# Antibody substitutions against a DUF2007 domain-containing protein

The target is a DUF2007 domain-containing protein from Bacteroidota.

Target sequence: MKNSDEITLLYTCSEIDAQVIKDMLEENQIGAMVINSMNSGLVAGFSGGLQGIESKVFVAEKDIDKAKEILEEFKNSLSTES

Starting antibody Fv, numbered sequentially along each chain: VH: DVQLQESGPSLVKPSQTLSLTCSVTGDSISLDLLSWIRKFPGNRLEYMGFVTNSNLVYYNPSLKSRISITRDTSKNQYYLDLNSVTTEDTATYYCANNEFDYWGQGTLVTVSA VL: DIVLTQSPATLSVTPGNSVSLSCRASQSVGSNLHWYQQKSHESPRLLIKYASQLESGIPSRFSGSGSGTDFTLSINSVETEDFGMYFCQQAEDLPLTFGGGTKLEIK

Structure prediction before any mutation:
């Protein structure tokens, strides 16, 4: 791993969508992390929360451009109902 | 259960690099995320940063230009490097798992001329 | 950074009495507020997660309440093993931050 492994925000969405995006990123060998903002249900620290009002998907700075391409694929798949 | 243990020198001179290792053992030795936290004299705790099992890192902006957190998956070890230390970096250093329910015992590092 | 202010800084209590410790956040953290105990020469020990959820293995005399910016840790009938430092910690935003601590000591 080189410089620019620091996390940067890719997208903010629901927990369900965040997990789909994370899976898509990992299928393309891009590491991803989801952080949830929640009123309850999270463990201390960062552990994957159960429920959240919003979820933030982070990737390494070095991967942001490729991750944005994958994010557009996800957004296109949302052409069906919300 | 998971066990974490910090190791490294207890004395470092100003301007040098402080280097610590966190060794992880136990039944669930693969961590999703490993954090470093330090406690200053006077009981102030500071979150330093993390590295994930996908090699993503986060560094507290207060340390951003001086800190590096890395890992060696073959050894189940995690490393903290803090460059250009001063006496203000004297603290007890802890590693902790994602949920902060497992902590190492801590290692006191004194920075002194 | 989200600042957590704990009060009082020191609380002297006779064993058997009950106490409450305060943690106030500089902005809302929802329920993402956690409590730790740290005794001399030990690592922090998670007591309460998400403001009010008792961690497994922690005695029921500990309880937590609050949301948003004002939080309380309560200890009913303090025992001698409860003396030490208590810290709150928020997980709403990065960097994670800790309160300055409350020292619980024997009166």
């Amino acid at each position: 791993m080189k410089n620019s492994d620091e996390i940067t925000l890719l997208y903010t969405c629901s927990e369900i969508d965040a997990q789909v995006i994370k899976d898509m990123l990992e299928e393309n060998q891009i590491g991803a992390m989801v952080i949830n903002s929640m009123n309850s249900g999270l463990v201390a620290g960062f552990s994957g929360g159960l429920q959240g009002i919003e979820s933030k998907v982070f990737v390494a700075e070095k991967d942001i451009d490729k991750a944005k391409e994958i994010l557009e694929e996800f957004k296109n798949s949302l052409s069906t109902e919300s | 259960d998971v066990q974490l243990q910090e190791s490294g020198p207890s004395l470092v001179k100003p301007s040098q690099t402080l280097s610590l290792t966190c060794s992880v053992t136990g039944d669930s030795i693969s961590l999703d995320l490993l954090s470093w936290i330090r406690k200053f004299p006077g009981n102030r705790l500071e979150y330093m940063g993390f590295v994930t099992n996908s090699n993503l890192v986060y560094y507290n902006p207060s340390l951003k230009s001086r800190i590096s957190i890395t890992r060696d998956t073959s050894k189940n070890q995690y490393y903290l490097d803090l460059n250009s230390v001063t006496t203000e970096d004297t603290a007890t250093y802890y590693c902790a798992n994602n949920e902060f329910d497992y902590w190492g015992q801590g290692t006191l590092v004194t920075v002194s001329a | 950074d989200i600042v957590l202010t704990q009060s009082p800084a020191t609380l002297s209590v006779t064993p058997g009495n009950s106490v409450s410790l305060s943690c106030r956040a500089s902005q809302s953290v929802g329920s993402n507020l956690h409590w730790y105990q740290q005794k001399s020469h030990e690592s922090p020990r998670l007591l309460i997660k998400y403001a009010s959820q008792l961690e497994s293995g922690i005695p029921s005399r500990f309880s937590g309440s609050g949301s948003g910016t004002d939080f309380t840790l309560s200890i009913n009938s303090v025992e001698t093993e409860d003396f030490g430092m208590y810290f709150c910690q928020q997980a709403e935003d990065l960097p994670l931050t800790f309160g300055g601590g409350t020292k619980l000591e024997i009166k």

All structures and binding outcomes here are predicted, not measured.

## Round 1: heavy-chain Y59N + light-chain Y50H

Problem: What happens when two CDR2 tyrosines shrink?

Solution: The variant scores level with the template, the best design so far. N59 only grazes target E6, which Y59 packs against, and H50 loses a faint contact with target S40. Neither tyrosine seems essential.

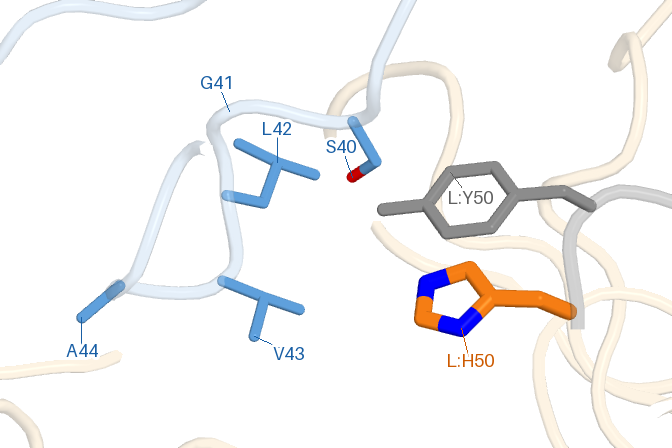
Light-chain Y50H near target S40, with the old side chain gray, the new orange and the target blue. Each close-up shows one of several predicted models, with close polar atoms joined by dashes; the text counts only contacts that most of the models share.

## Round 2: heavy-chain V57H + light-chain G30L

Problem: Do these positions accept larger residues?

Solution: Predicted affinity decreases sharply, and no reliable pose emerges. V57 in CDR-H2 makes backbone hydrogen bonds with target D5 and I7, while G30 has no stable contact. A ring may disturb that pairing, though losing glycine's flexibility could also matter.

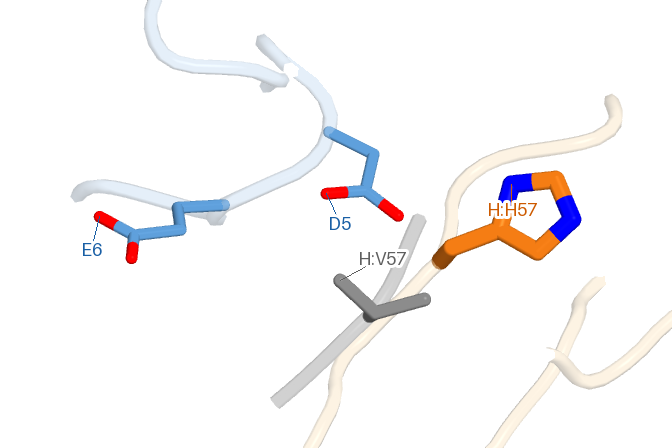
Heavy-chain V57H beside target D5 and E6.

## Round 3: heavy-chain N98I + light-chain E92H

Problem: How do these CDR3 substitutions fare?

Solution: Predicted affinity hardly changes. Position 98 loses its backbone hydrogen bond to target F46, and position 92 stays peripheral. In the shifted pose, light-chain S31 bonds to the backbone of target M38, perhaps compensating.

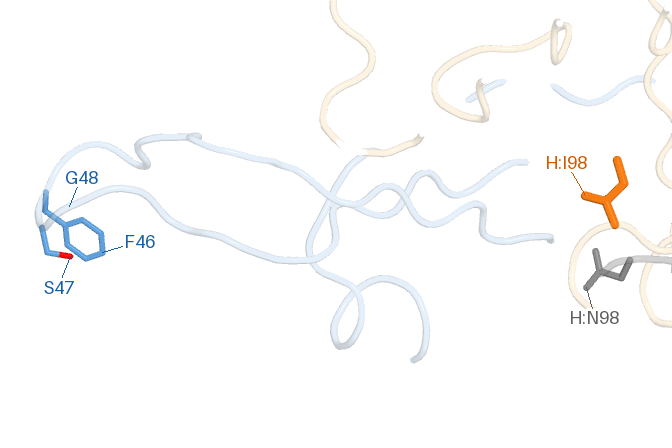
Heavy-chain N98I near target F46 and S47.

## Round 4: heavy-chain S35V + L56N

Problem: What follows from making one position nonpolar and another polar?

Solution: The pair is computed to be strongly unfavorable, with no dependable pose. S35 makes no steady contact, but L56 rests on target I7, G31, A32 and V59. An amide probably suits this hydrophobic patch poorly.

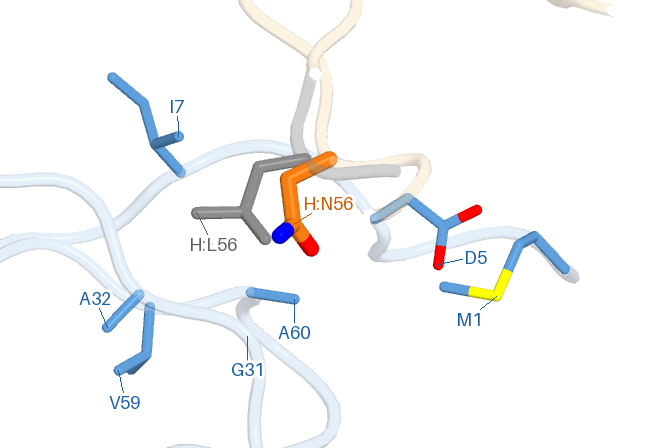
Heavy-chain L56N, overlaid on the earlier pose, near target I7, A32 and V59.

## Round 5: heavy-chain T52K + L56P + E99R

Problem: Can the heavy chain take a proline and two positive charges?

Solution: The variant scores far below the template and has no credible pose. T52 originally grazes target M33, and E99 packs against target S47. Proline may distort CDR-H2 and sacrifice leucine's packing, but the charges could contribute.

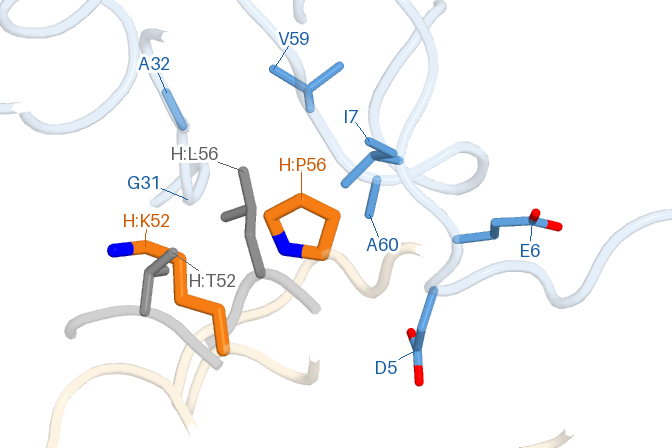
Heavy-chain L56P + T52K near target I7, G31 and A32.

## Round 6: heavy-chain L56Y + E99I

Problem: What does an aromatic residue at 56 do alongside a nonpolar 99?

Solution: These substitutions are predicted to impair binding severely, leaving the pose uncertain. Tyrosine may be too broad for leucine's site, although replacing E99 beside target S47 confounds that reading.

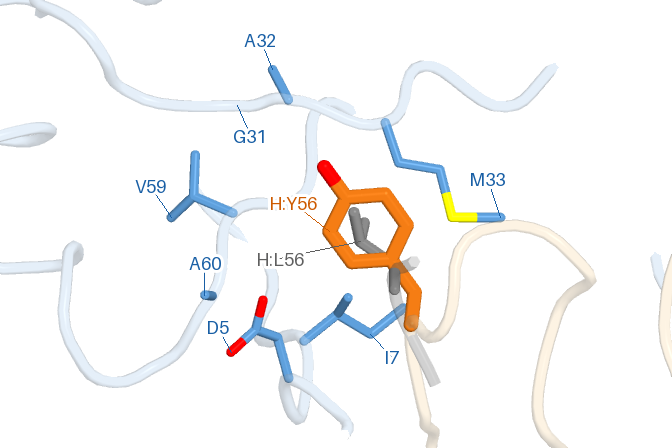
Heavy-chain L56Y near target I7, A32 and V59.

## Round 7: heavy-chain Y58V + F100T

Problem: What if two aromatic rings are removed?

Solution: Predicted affinity decreases. V58 still packs against target I7, but T100 lacks the contact F100 makes with target G45, and the pose differs. The rings may help orient the antibody.

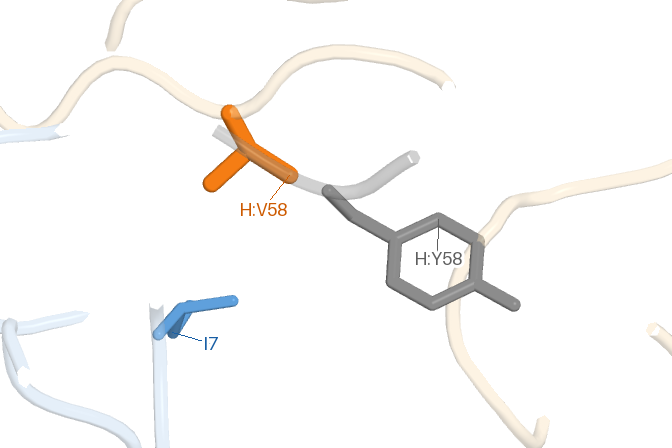
Heavy-chain Y58V beside target I7.

## Round 8: heavy-chain L33T + Y58F + light-chain S31G

Problem: How do three smaller side chains perform?

Solution: They score below the template. In a different pose, T33 packs against target M33, which L33 only brushes. F58 retains target I7, and G31 gains a backbone hydrogen bond with target M38. These contacts do not explain the decline.

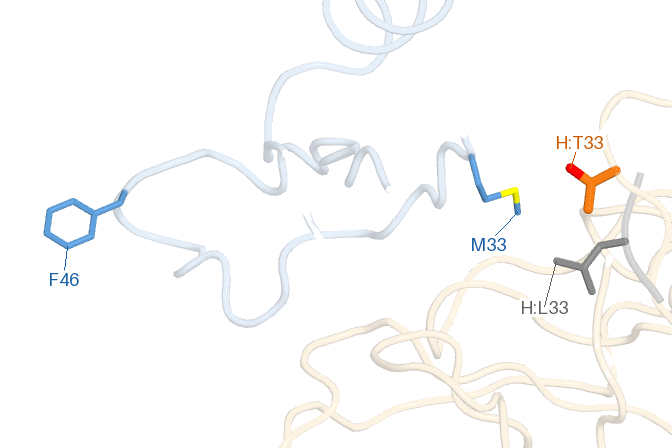
Heavy-chain L33T near target M33 and F46.

## Round 9: heavy-chain L33I + S54E + light-chain L94A

Problem: Do three lightly contacting positions matter?

Solution: The combination is computed to be unfavorable, without a reliable pose. The original residues skim target M33, G31 and I7/I35, respectively. Glutamate might be repelled by nearby target E26, but no substitution is isolated.

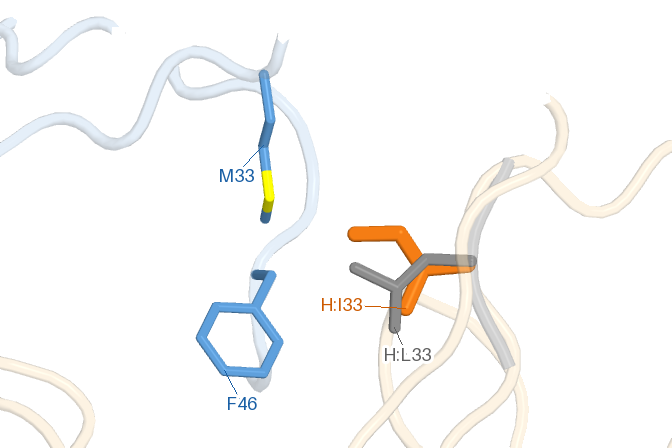
Heavy-chain L33I, overlaid on the earlier pose, near target M33 and F46.

## Round 10: heavy-chain L56Y + light-chain N32Y + L96A

Problem: How does tyrosine at 56 fare with different partners?

Solution: Predicted affinity decreases steeply, and the pose is unresolved. The repeat adds suspicion against L56Y. However, N32Y also removes an amide that hydrogen-bonds to the backbone of target M38, and L96A shortens a residue grazing target G45.

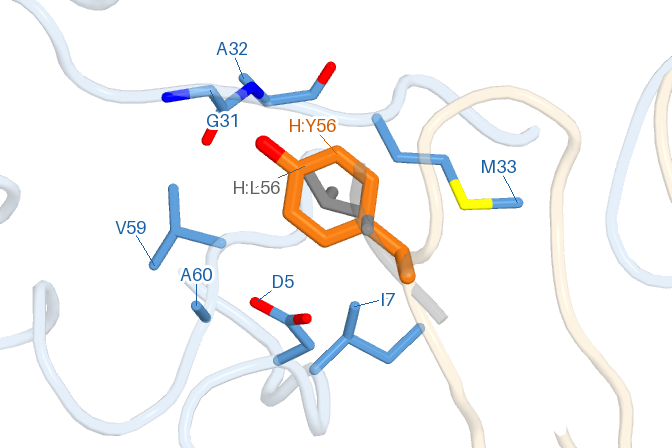
Heavy-chain L56Y near target I7, M33 and V59.

## Round 11: heavy-chain L33F + S54G

Problem: What comes of enlarging 33 while trimming 54?

Solution: The pair is predicted to impair binding, and no convincing pose appears. The original contacts, with target M33 and G31, are faint and explain little. All three replacements of L33 accompany declines, so leucine may support the shape of CDR-H1.

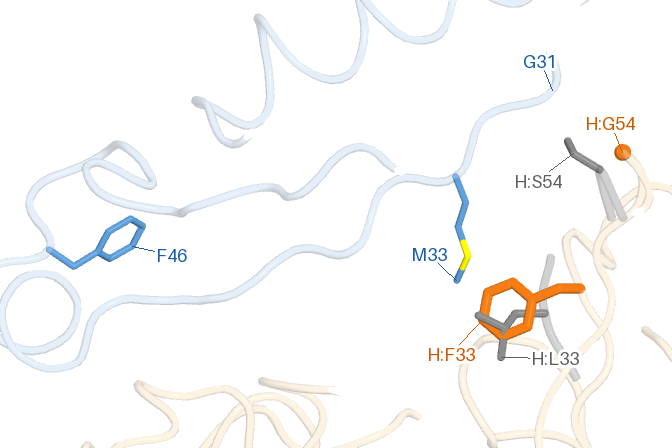
Heavy-chain L33F + S54G near target G31, M33 and F46.

## Round 12: heavy-chain V57Y + light-chain S31M + E92H

Problem: What happens with tyrosine beside target D5 and E6?

Solution: The variant scores far below the template, with no trustworthy pose. E92H is tolerated in round 3, and S31 has no stable contact. A ring at 57 is again the suspect, though methionine is not cleared.

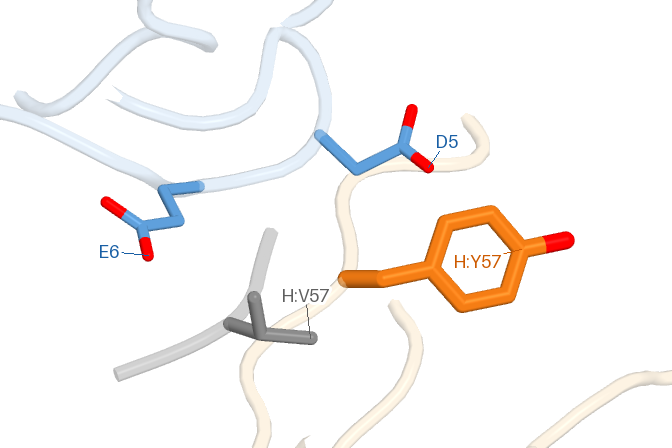
Heavy-chain V57Y beside target D5 and E6.

## Round 13: heavy-chain L56M + light-chain Y50D

Problem: Can methionine stand in for leucine?

Solution: The pair is computed to be about neutral, so the template stays. M56 keeps leucine's contacts and adds target M33 and A60, while D50 loses the faint contact with target S40. A flexible hydrophobic side chain apparently fits this patch.

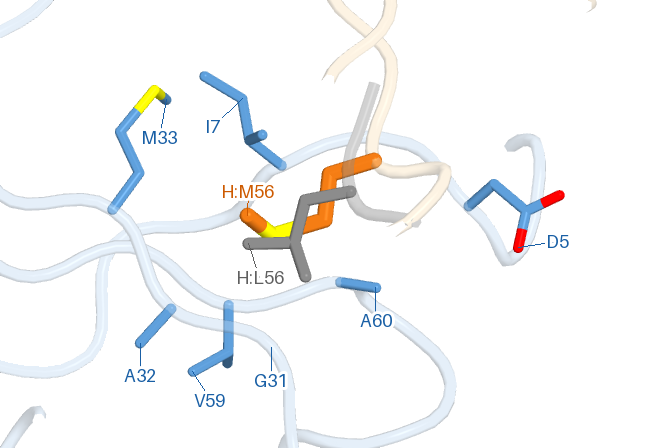
Heavy-chain L56M near target I7, M33, V59 and A60.

## Round 14: heavy-chain S54Q + light-chain L96Y

Problem: What do larger residues do at these marginal positions?

Solution: Predicted affinity increases, and both substitutions enter the template. Q54 packs against target G31 and hydrogen-bonds to the backbone of target A32, plausibly through its longer reach. Y96 brushes target M33 and I35. The pose shifts, adding hydrogen bonds from light-chain S31 and N32 to the target backbone at M38 and N36, so credit is hard to assign.

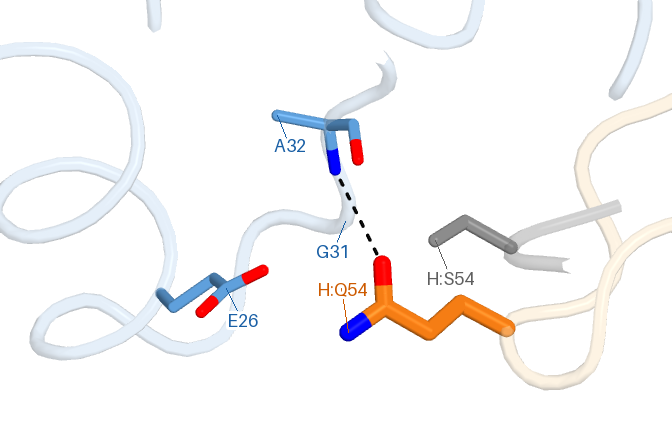
Heavy-chain S54Q near target E26, G31 and A32.

## Round 15: heavy-chain N98F + light-chain S31L

Problem: What if two polar residues become hydrophobic?

Solution: The pair is predicted to improve binding and is carried forward. N98 has no steady contact in this template, whereas F98 packs against target M33. L31 keeps the backbone bond to target M38 and adds packing across target M38, N39 and S40. The extra burial probably outweighs light-chain E92's lost hydrogen bond to target S37.

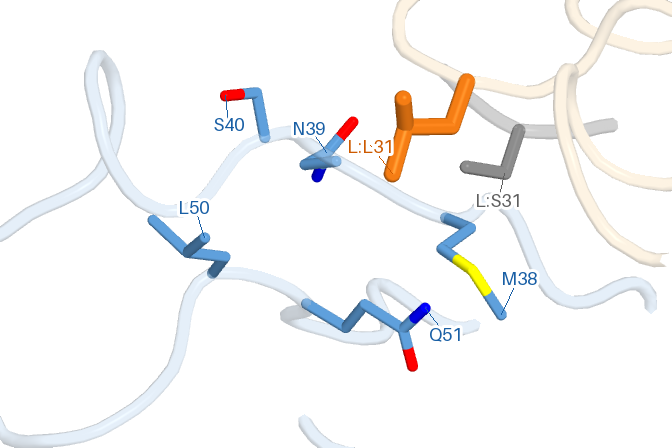
Light-chain S31L near target M38, N39 and S40.

## Round 16: light-chain L31W + L94V

Problem: How does a larger 31 combine with a smaller 94?

Solution: The variant scores far below the template. W31 holds target M38 but loses target N39 and S40, suggesting that its rigid ring fits less well. V94 loses faint contacts with target I7 and I35, and heavy-chain Y59 no longer packs against target E6.

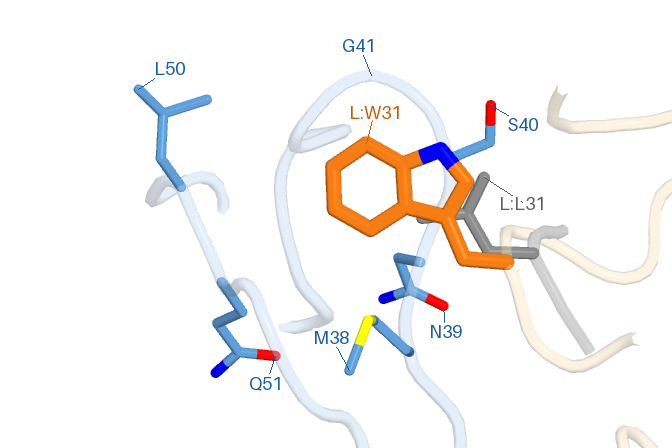
Light-chain L31W near target M38, N39 and S40.

## Round 17: heavy-chain T52N + Q54K + light-chain E92L

Problem: What follows from a more positive net charge?

Solution: The trio is computed to be favorable and joins the template. Contacts do not explain this: N52 and L92 remain peripheral, and K54 gives up glutamine's hydrogen bonds to target E26 and A32. Longer-range attraction to the acidic target is one possibility.

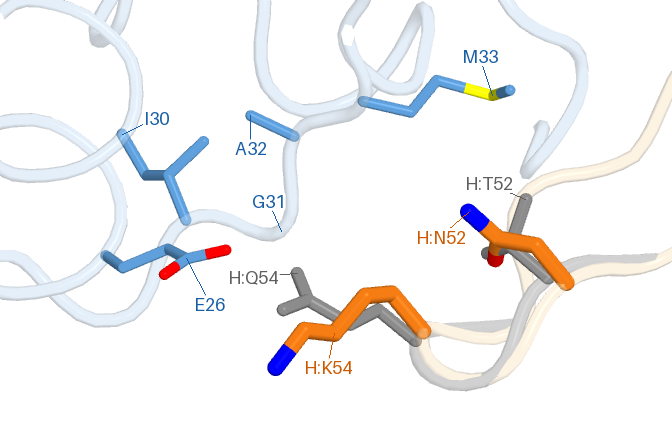
Heavy-chain Q54K + T52N near target E26, A32 and M33.

## Round 18: heavy-chain V57K + light-chain Y50L

Problem: How does lysine fare beside target D5 and E6?

Solution: Predicted affinity is essentially unchanged, and the template stays. K57 preserves the backbone bonds with target D5 and I7 but loses packing against target E6. L50, like Y50, packs against target M38. Position 57 seems to accept a flexible chain more readily than a ring.

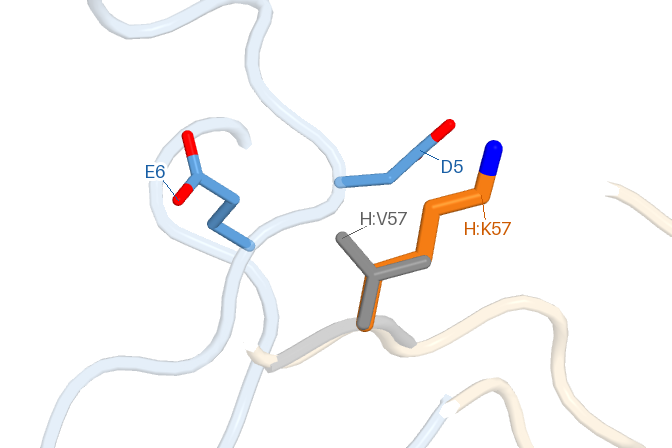
Heavy-chain V57K beside target D5 and E6.

## What this target wants

The best design comes from round 17 and scores far above the start, with a confidently predicted interface. It carries heavy-chain T52N + S54K + N98F and light-chain S31L + E92L + L96Y.

Final sequence: VH: DVQLQESGPSLVKPSQTLSLTCSVTGDSISLDLLSWIRKFPGNRLEYMGFVNNKNLVYYNPSLKSRISITRDTSKNQYYLDLNSVTTEDTATYYCANFEFDYWGQGTLVTVSA VL: DIVLTQSPATLSVTPGNSVSLSCRASQSVGLNLHWYQQKSHESPRLLIKYASQLESGIPSRFSGSGSGTDFTLSINSVETEDFGMYFCQQALDLPYTFGGGTKLEIK

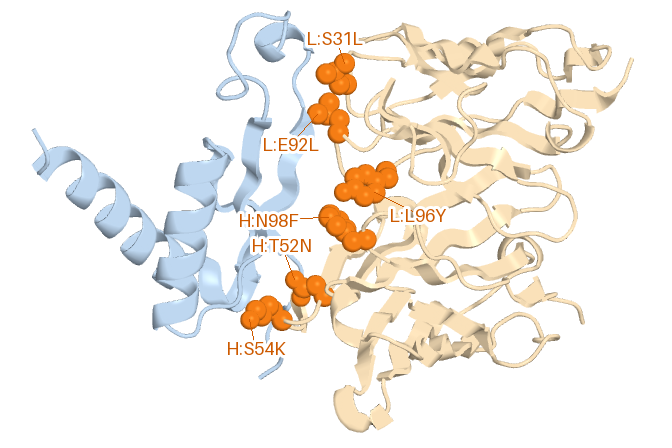
The final complex, with the target pale blue, the antibody pale orange and changed side chains as orange spheres.

The predictions favor two anchors. In the heavy chain, position 56 suits leucine or methionine against target I7, A32, M33 and A60. Valine or lysine at 57 maintains backbone pairing with target D5 and I7, while aromatic F50, Y58 and Y59 pack around target M33, I7 and E6. Nearby, glutamine or lysine at 54 accompanies predicted gains.

In the light chain, leucine at 31 and asparagine at 32 hold target M38 through packing and hydrogen bonds. Y50 adds packing, and D93 forms a salt bridge with target K56.

The predictions disfavor asparagine, proline or tyrosine at heavy-chain 56, rings at heavy-chain 57, replacing heavy-chain L33, and tryptophan at light-chain 31. Each is tested only in combination, so these cautions remain inferences.